Target, 3-deoxy-D-manno-octulosonate 8-phosphate phosphatase: MENKFQNITTIILDVDGVMTDGVMIYGNRGEEFKNFSVRDGKGISLAKAAGLRIFLMTTEKTELVMNRAKKLKIEDDAYLGIKNKGKCLEKLLTKNNLDLKNIAFIGDDINDIPVLSKVGLSIAVNDAVEEVKEIVKERGGFITNKKGGQGAIREAIETILKEQGRWREVVEKDIQRQFNEER

Starting design, a 69-residue minibinder: EEFLTLSEMYKIMREIKENGKPAGPLSKEARQSLIEVVDDLLAEVRDPNDEKGGFTKDDLKNIKAVLER

Predicted structure:
């Protein structure tokens, strides 16, 4: 029986409710603010260092999401303003010569179901809606212990890399890099 | 391409800003997606001299005009 974790080369992330806690904060002029997790940011950096490819696929198209993608250095693989995630997934696979079995997707809400229903590893954040959790369980994926915006992405990355037997090596390499840096 | 990455969107917007047109043809879907992104950035501008996504309000208006015809 094929181990789903061993096949994973690519992780696709939603933003709202996955990178964030799904809360919208508005200013009096319609400014939008979101909270992002520092833990998730480090997790994404480690995943990339391990050779995993990270995509964003989000309905959001605001400047603050653009800035987060830039900070994470994933703007080459960030798809914003996506109305049909299932169709975007199909085009993403063709463009990048990827197979569904190599894809993990982390989602939280109903608009993620077309992707969660197809990918090799389906993942739900702890506070995902019940319909998403049901599909993730049916497909043999997992639900994180952490909530969206509270380290769920970091947890998912750790789980994948641990199941691949690569987490300790990735951490040790990052520690070595830190010791080699000057002040 | 029907779906553009953020990097591709910025590249096309810079091409329009610098050269008055995209370097290559855009699909109808890509053109519309860019217009929507530009519209969202325009809606966030409060000061004409502020930059959104690295573009001023005038930049965004000009980019939109090019994308629409």
């Amino acid at each position: 029986m094929e181990n789903k974790f061993q096949n994973i080369t690519t992780i696709i992330l939603d933003v709202d409710g996955v990178m964030t806690d799904g809360v919208m904060i508005y200013g009096n002029r319609g400014e939008e603010f979101k909270n992002f997790s520092v833990r998730d940011g480090k997790g994404i950096s480690l995943a990339k260092a391990a050779g995993l490819r990270i995509f964003l696929m989000t309905t959001e198209k605001t400047e603050l999401v653009m800035n987060r993608a830039k900070k994470l250095k994933i703007e080459d693989d960030a798809y914003l303003g996506i109305k049909n995630k299932g169709k975007c997934l199909e085009k993403l696979l063709t463009k990048n010569n990827l197979d569904l079995k190599n894809i993990a997707f982390i989602g939280d809400d109903i608009n993620d179901i077309p992707v969660l229903s197809k990918v090799g590893l389906s993942i739900a954040v702890n506070d995902a809606v019940e319909e998403v959790k049901e599909i993730v369980k049916e497909r043999g994926g997992f639900i994180t212990n952490k909530k969206g915006g509270q380290g769920a992405i970091r947890e998912a990355i750790e789980t994948i890399l641990k199941e691949q037997g690569r987490w300790r090596e990735v951490v040790e390499k990052d520690i070595q890099r830190q010791f080699n840096e000057e002040r | 391409e029907e779906f553009l990455t953020l990097s591709e969107m910025y590249k096309i917007m810079r091409e329009i800003k610098e050269n008055g047109k995209p370097a290559g043809p855009l699909s109808k879907e890509a053109r519309q997606s860019l217009i929507e992104v530009v519209d969202d950035l325009l809606a966030e501008v409060r000061d004409p001299n502020d930059e959104k996504g690295g573009f001023t309000k005038d930049d965004l208006k000009n980019i939109k005009a090019v994308l629409e015809r």

The site combined the target's helical E63, M66, K70, K87, C88, K91 and K95 with the strand from A78 to L80 and loop residues including R29, K61, T62, E75, D76 and I82. The binder met it with its N-terminal loop, two helices and the loop after the second helix. All structures and changes in binding came from computation, not experiment. Each variant carried replacements in the binder and was compared with the template, the best design up to that point.

The first variant combined D40F and R46D. Binder D40 had formed a salt bridge with target K61, and R46 had hydrogen-bonded to the backbone of target R29. The result was a predicted loss. F40 lay against K61 and T62, while D46 made no lasting contact. Giving up both polar links may have cost more than the ring supplied.

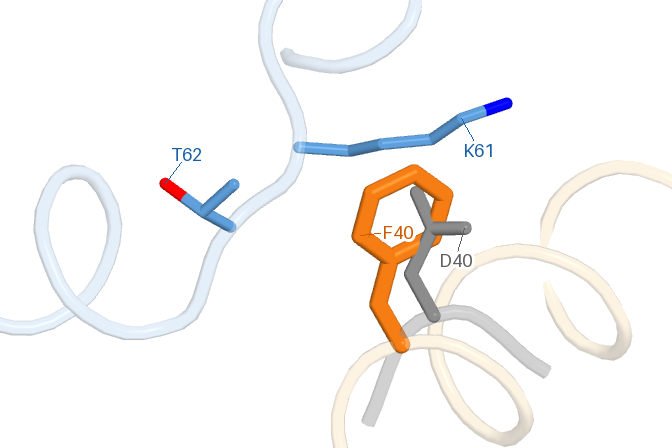
D40F beside target K61 and T62, with the old side chain gray, the new one orange and target residues blue. These views use one predicted model apiece and draw its polar contacts as dashes; a bond that most other predictions lack is treated as absent in the text.

G53M added a side chain at a loop position whose backbone had hydrogen-bonded to target E63. It was predicted to improve binding and became the template. M53 kept that bond and reached target M66, so the benefit probably came from covering nonpolar surface that glycine could not reach.

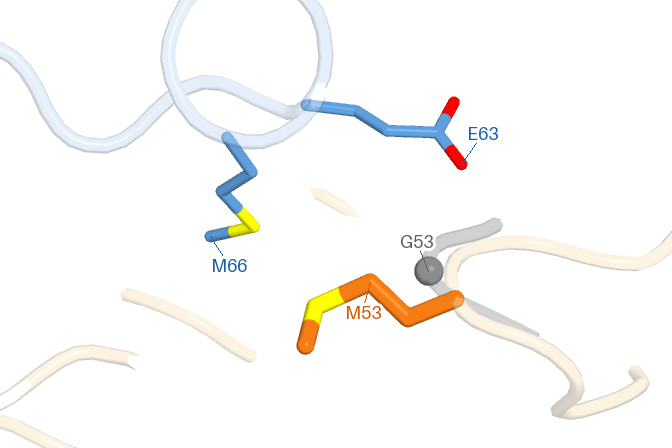
G53M with target E63 and M66.

T5R altered an N-terminal loop residue that rested on target D76 and Y79. The variant ranked far worse. No reliable pose emerged, leaving the cause uncertain, but a long arginine may not have fitted where the compact threonine sat, even with an aspartate nearby.

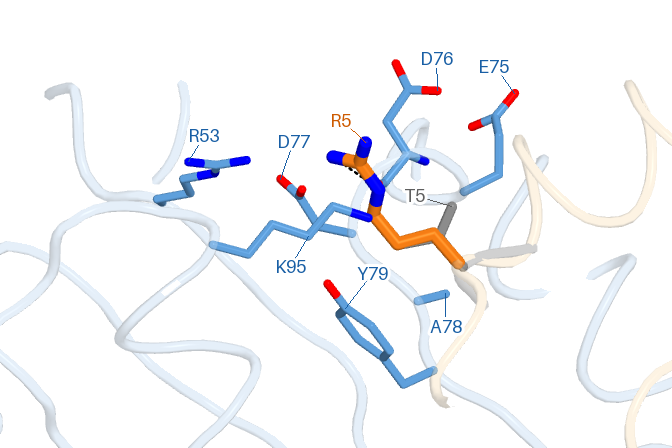
T5R with target R53, E75 through Y79, and K95.

F3W, E8Y, M9Y and V37Y came together. Binder F3 had nestled among target Y79, I82, K87, C88 and K91, and E8 had paired with K95. M9 had only grazed L80, and V37 had leaned on K61. A large loss was predicted. The binder could not be placed with confidence. Four bulkier side chains may have crowded the interface, though none could be blamed individually.

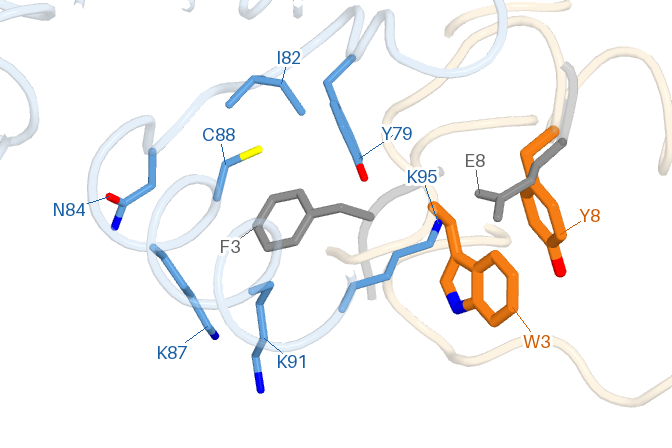
F3W and E8Y overlaid on the template's pose, with target Y79, I82, K87, C88, K91 and K95.

Another variant joined E8Y, M9N, E36L and E51D. In the template, E8 and E36 made salt bridges with target K95 and K83, E36 also touched K61, and M9 and E51 brushed L80 and E63, respectively. The set was expected to reduce affinity sharply. Its pose was unresolved, and removing two charge pairs at once was one possible cause.

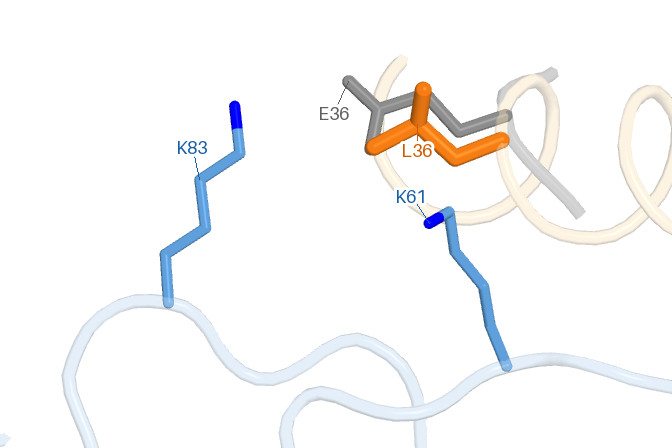
E36L with target K61 and K83.

L6K changed a first-helix residue that packed against target M66 and E75 and made backbone-to-backbone hydrogen bonds with E75 and A78. It was predicted to impair binding severely. No dependable pose was found. The leucine probably shielded both M66 and those bonds from water, a role poorly suited to a charged side chain.

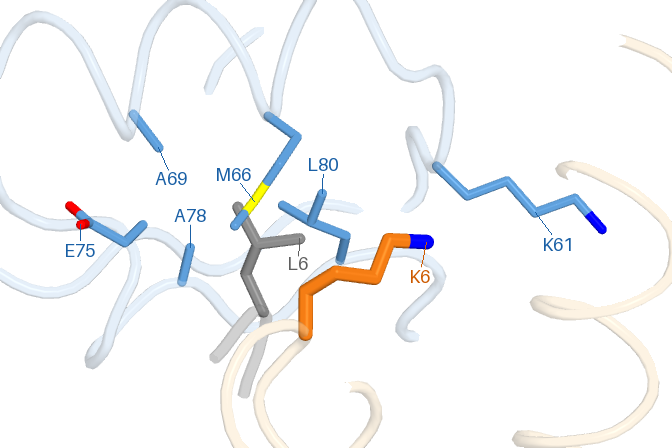
L6K with target K61, M66, A69, E75, A78 and L80.

Y10L and S33D, one in each helix, replaced residues with no persistent target contact. The pair ranked better and was carried forward. Neither new residue held a steady contact either, although binder E44 now touched target T62 and hydrogen-bonded to the E63 backbone. A shift in how the helices sat was possible, but the contacts offered no direct explanation.

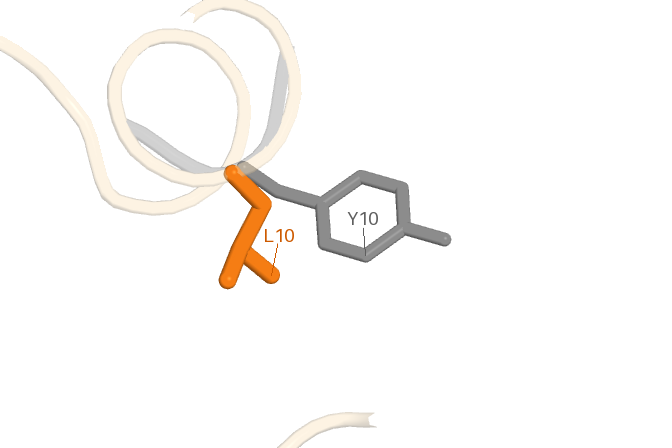
Y10L, with no target residue close enough to be drawn.

R46E reversed the charge of a loop residue that hydrogen-bonded to the backbone of target R29 and G30. This was expected to hurt binding. E46 gained a salt bridge with R29, but the backbone bonds disappeared, as did binder E44's contacts with T62 and the E63 backbone. The new charge pair apparently did not make up for them, and glutamate cannot donate hydrogen bonds as arginine does.

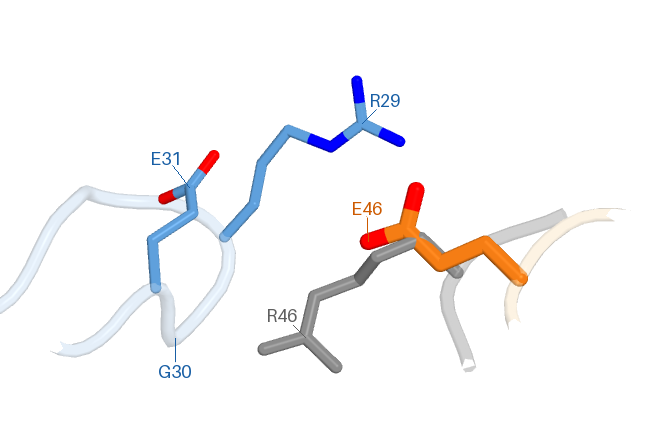
R46E with target R29, G30 and E31.

F3M was paired with M53Y. Binder F3 occupied its pocket around target Y79 and I82, while M53 lay against E63 and M66, its backbone bonded to E63. Together they gave a large predicted loss. M3 kept most of the pocket contacts and added a backbone bond to K95, but no longer reached K87. Y53 traded E63 for K70 and hydrogen bonds with N67 and the M66 backbone. The pocket may have needed a flat ring, or tyrosine may have displaced the loop.

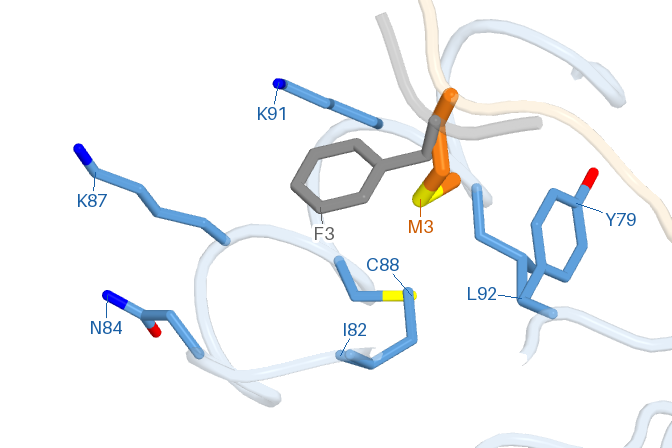
F3M with target Y79, I82, N84, K87, C88, K91 and L92.

L6I and V37K affected the leucine on target M66 and E75 and the valine against K61. This variant ranked worse. I6 preserved the backbone bonds and also touched A78 and L80, while K37 turned to L80 and hydrogen-bonded to its backbone. Binder E36 lost its salt bridge with K83. The added contacts may have been outweighed by placing a positive charge near the target's lysines.

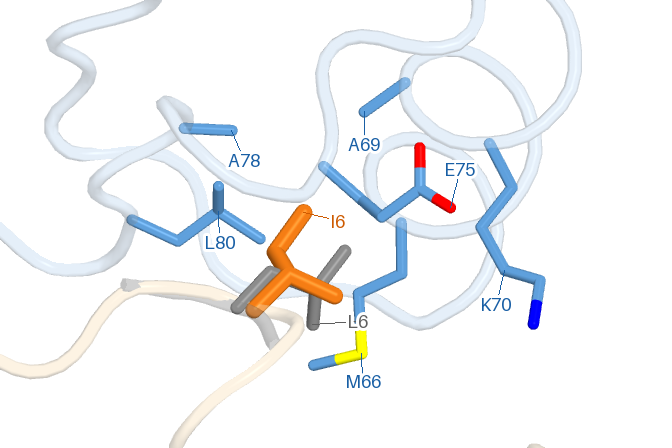
L6I with target M66, A69, K70, E75, A78 and L80.

F3Q and L41R put polar residues in place of the ring in the target's Y79 pocket and the second-helix leucine on E63 and M66. They were expected to reduce affinity greatly. Q3 stayed in the pocket without reaching K87. R41 hydrogen-bonded to the K61 backbone and still touched E63, but left M66. Poorer nonpolar packing at either position could have accounted for the result.

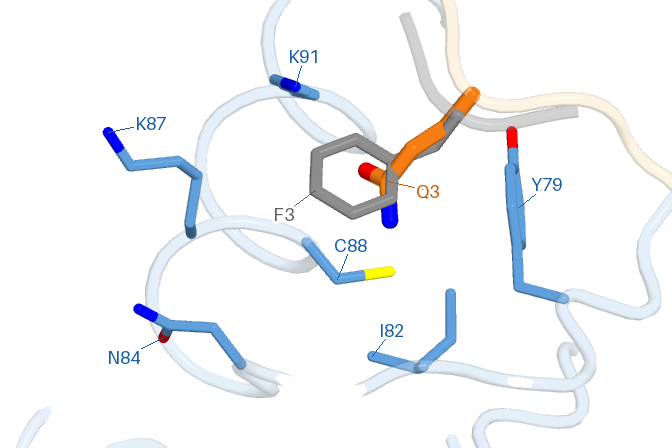
F3Q with target Y79, I82, N84, K87, C88 and K91.

E29S, V37A, A43S and E44N all fell in the binder's second helix. E29 and A43 had no steady partners, and V37 touched target K61. E44 touched T62 and bonded to the E63 backbone, but sat close to E63's negative charge. The combination was a predicted gain and became the template. N44 hydrogen-bonded to E63, A37 still met K61, and neither serine made a lasting contact. Binder D33 now formed a salt bridge and a backbone hydrogen bond with K61, and E36 switched from K83 to K61, while D40 let go of K61. Relief of charge repulsion and a resettled helix were plausible reasons, though no replacement was tested alone.

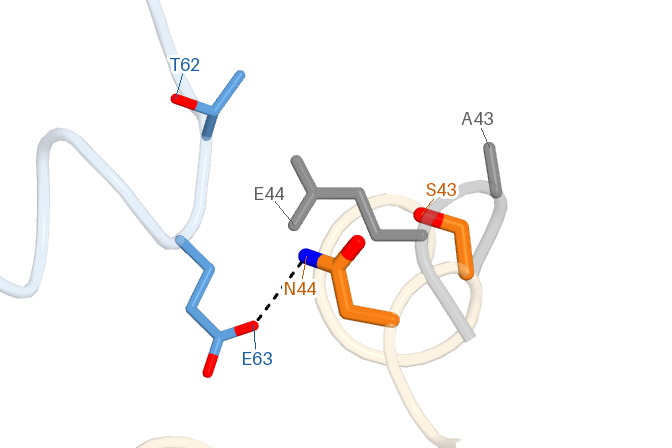
E44N and A43S with target T62 and E63.

L6R, E8Q, E36M and M53I were introduced together. Binder L6 had rested on target M66 and E75, E8 and E36 had paired with K95 and K61, and M53 by now lay on M66 and K70. The variant ranked far worse and had no trustworthy pose. A charge at position 6 was a likely contributor, given L6K, but two salt-bridging acids had also been removed.

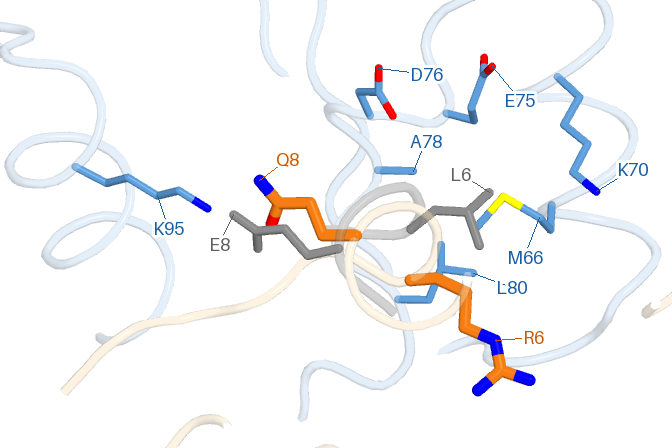
L6R and E8Q with target M66, K70, E75, D76, A78, L80 and K95.

M53Q exchanged the methionine lying on target M66 and K70 for an amide of similar length. It was predicted to impair binding. Q53 still touched M66 and hydrogen-bonded to E63, N67 and K70. Such bonds compete with water, and they were probably worth less than methionine's nonpolar packing.

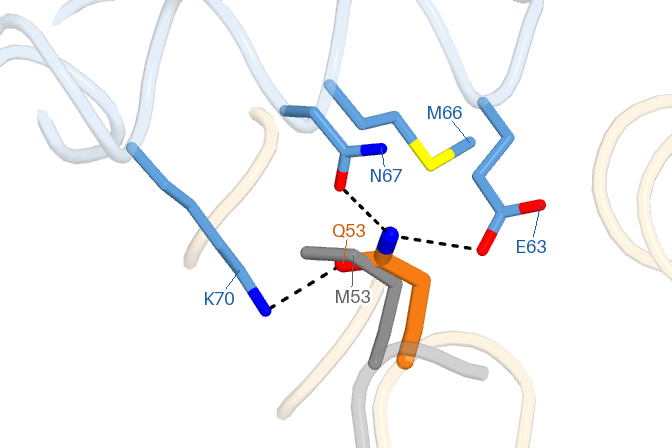
M53Q with target E63, M66, N67 and K70.

E1D, L6K, L41I and M53H changed a terminal residue that skimmed target K91 and the three binder residues surrounding M66. A large loss was predicted, and the complex had no well-defined pose. L6K had done the same alone in an earlier template, so little could be inferred about the other three replacements.

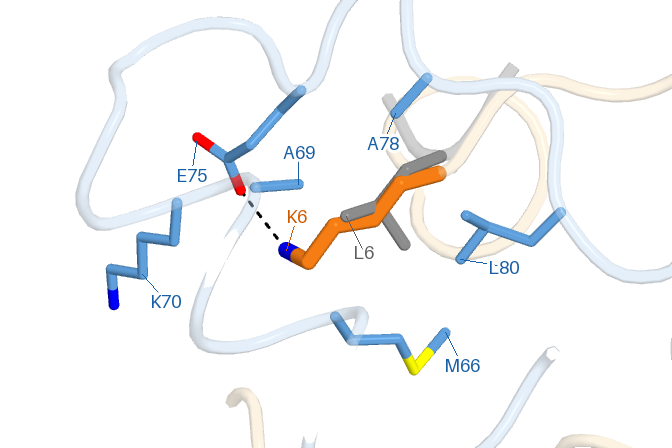
L6K with target M66, A69, K70, E75, A78 and L80.

L41M and K52D replaced the leucine on target E63 and M66 and the loop lysine that formed a salt bridge with E63. The pair was expected to hurt binding badly. M41 touched E63 but not M66, and both D52 and binder D40 ended up near E63's negative charge. Turning attraction into repulsion probably mattered, although the lost packing could also have contributed.

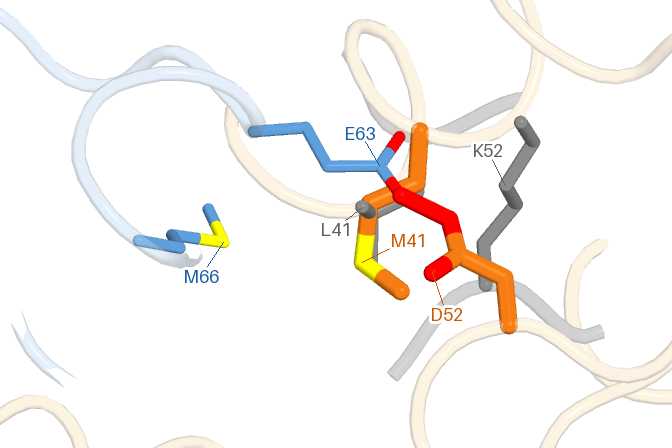
L41M and K52D with target E63 and M66.

A37W and N44Y placed aromatic rings where alanine had touched target K61 and asparagine had hydrogen-bonded to E63. This variant ranked far worse. W37 reached M66 and L80, and Y44 lay on T62 without the bond to E63. Binder D33 lost both links to K61, suggesting that the added bulk had shifted the second helix.

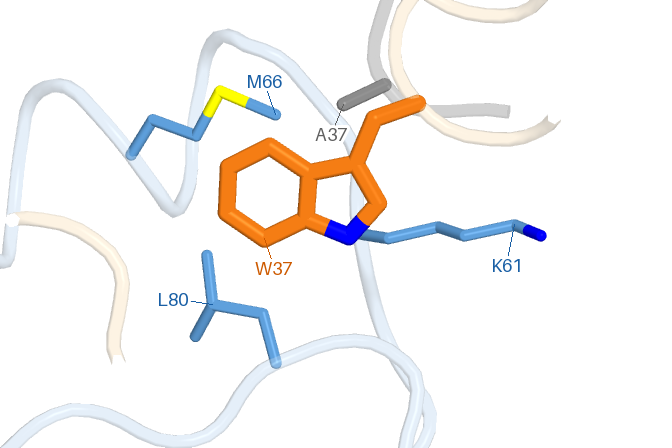
A37W with target K61, M66 and L80.

S7K came with E36I. Binder S7 had hydrogen-bonded to target D76 and, backbone to backbone, to E75, while E36 had paired with K61. The outcome was a predicted loss. K7 kept the backbone bond and made a salt bridge with D76. I36 merely rested on K61, and binder D33 lost its backbone bond to that lysine. A weaker hold on K61 may have outweighed the new charge pair, but the two replacements were not separated.

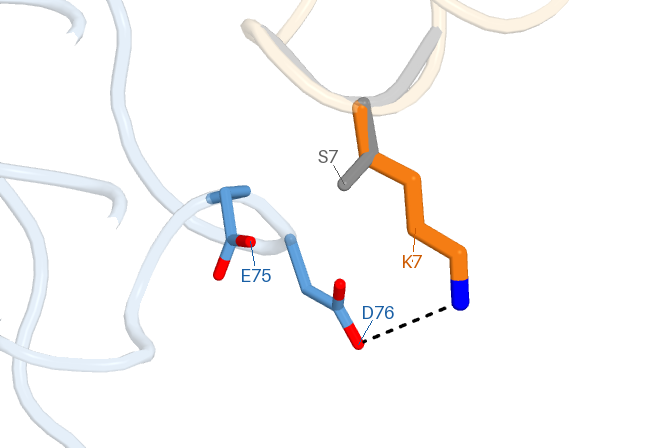
S7K with target E75 and D76.

The best design carried Y10L, E29S, S33D, V37A, A43S, E44N and G53M. It ranked far better than the starting design, and its interface was predicted with confidence.

Final design: EEFLTLSEMLKIMREIKENGKPAGPLSKSARQDLIEAVDDLLSNVRDPNDEKMGFTKDDLKNIKAVLER

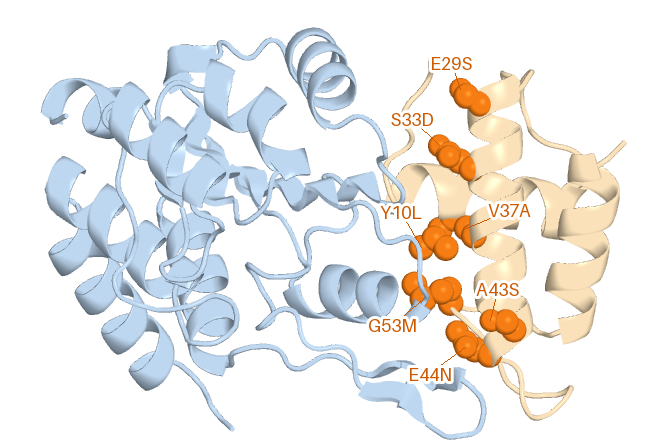
The whole final complex, with the target pale blue, the binder pale orange and side chains that differ from the start as orange spheres.

The predictions favored a binder that covered target M66 with nonpolar side chains: leucines at positions 6 and 41 and methionine at 53. At the N-terminus, they favored keeping F3 in the target's Y79 and I82 pocket, a compact T5, and the backbone bonds from L6 and S7 to target E75 and A78. Around these, the preferred design matched the target's charges, with binder E8 against K95, D33 and E36 against K61, and K52 and a neutral N44 against E63. Binder R46 finished paired with target E31, despite lying near R29.

The clearest things to avoid, each tested alone, were arginine at binder position 5, lysine at 6, glutamate at 46 and glutamine at 53. Evidence from combined replacements also argued against bulk at 37 and 44, an acid at 52 and any of the substitutes tried for F3 or L41. New hydrogen bonds and salt bridges often accompanied a predicted loss when they displaced existing packing or polar links.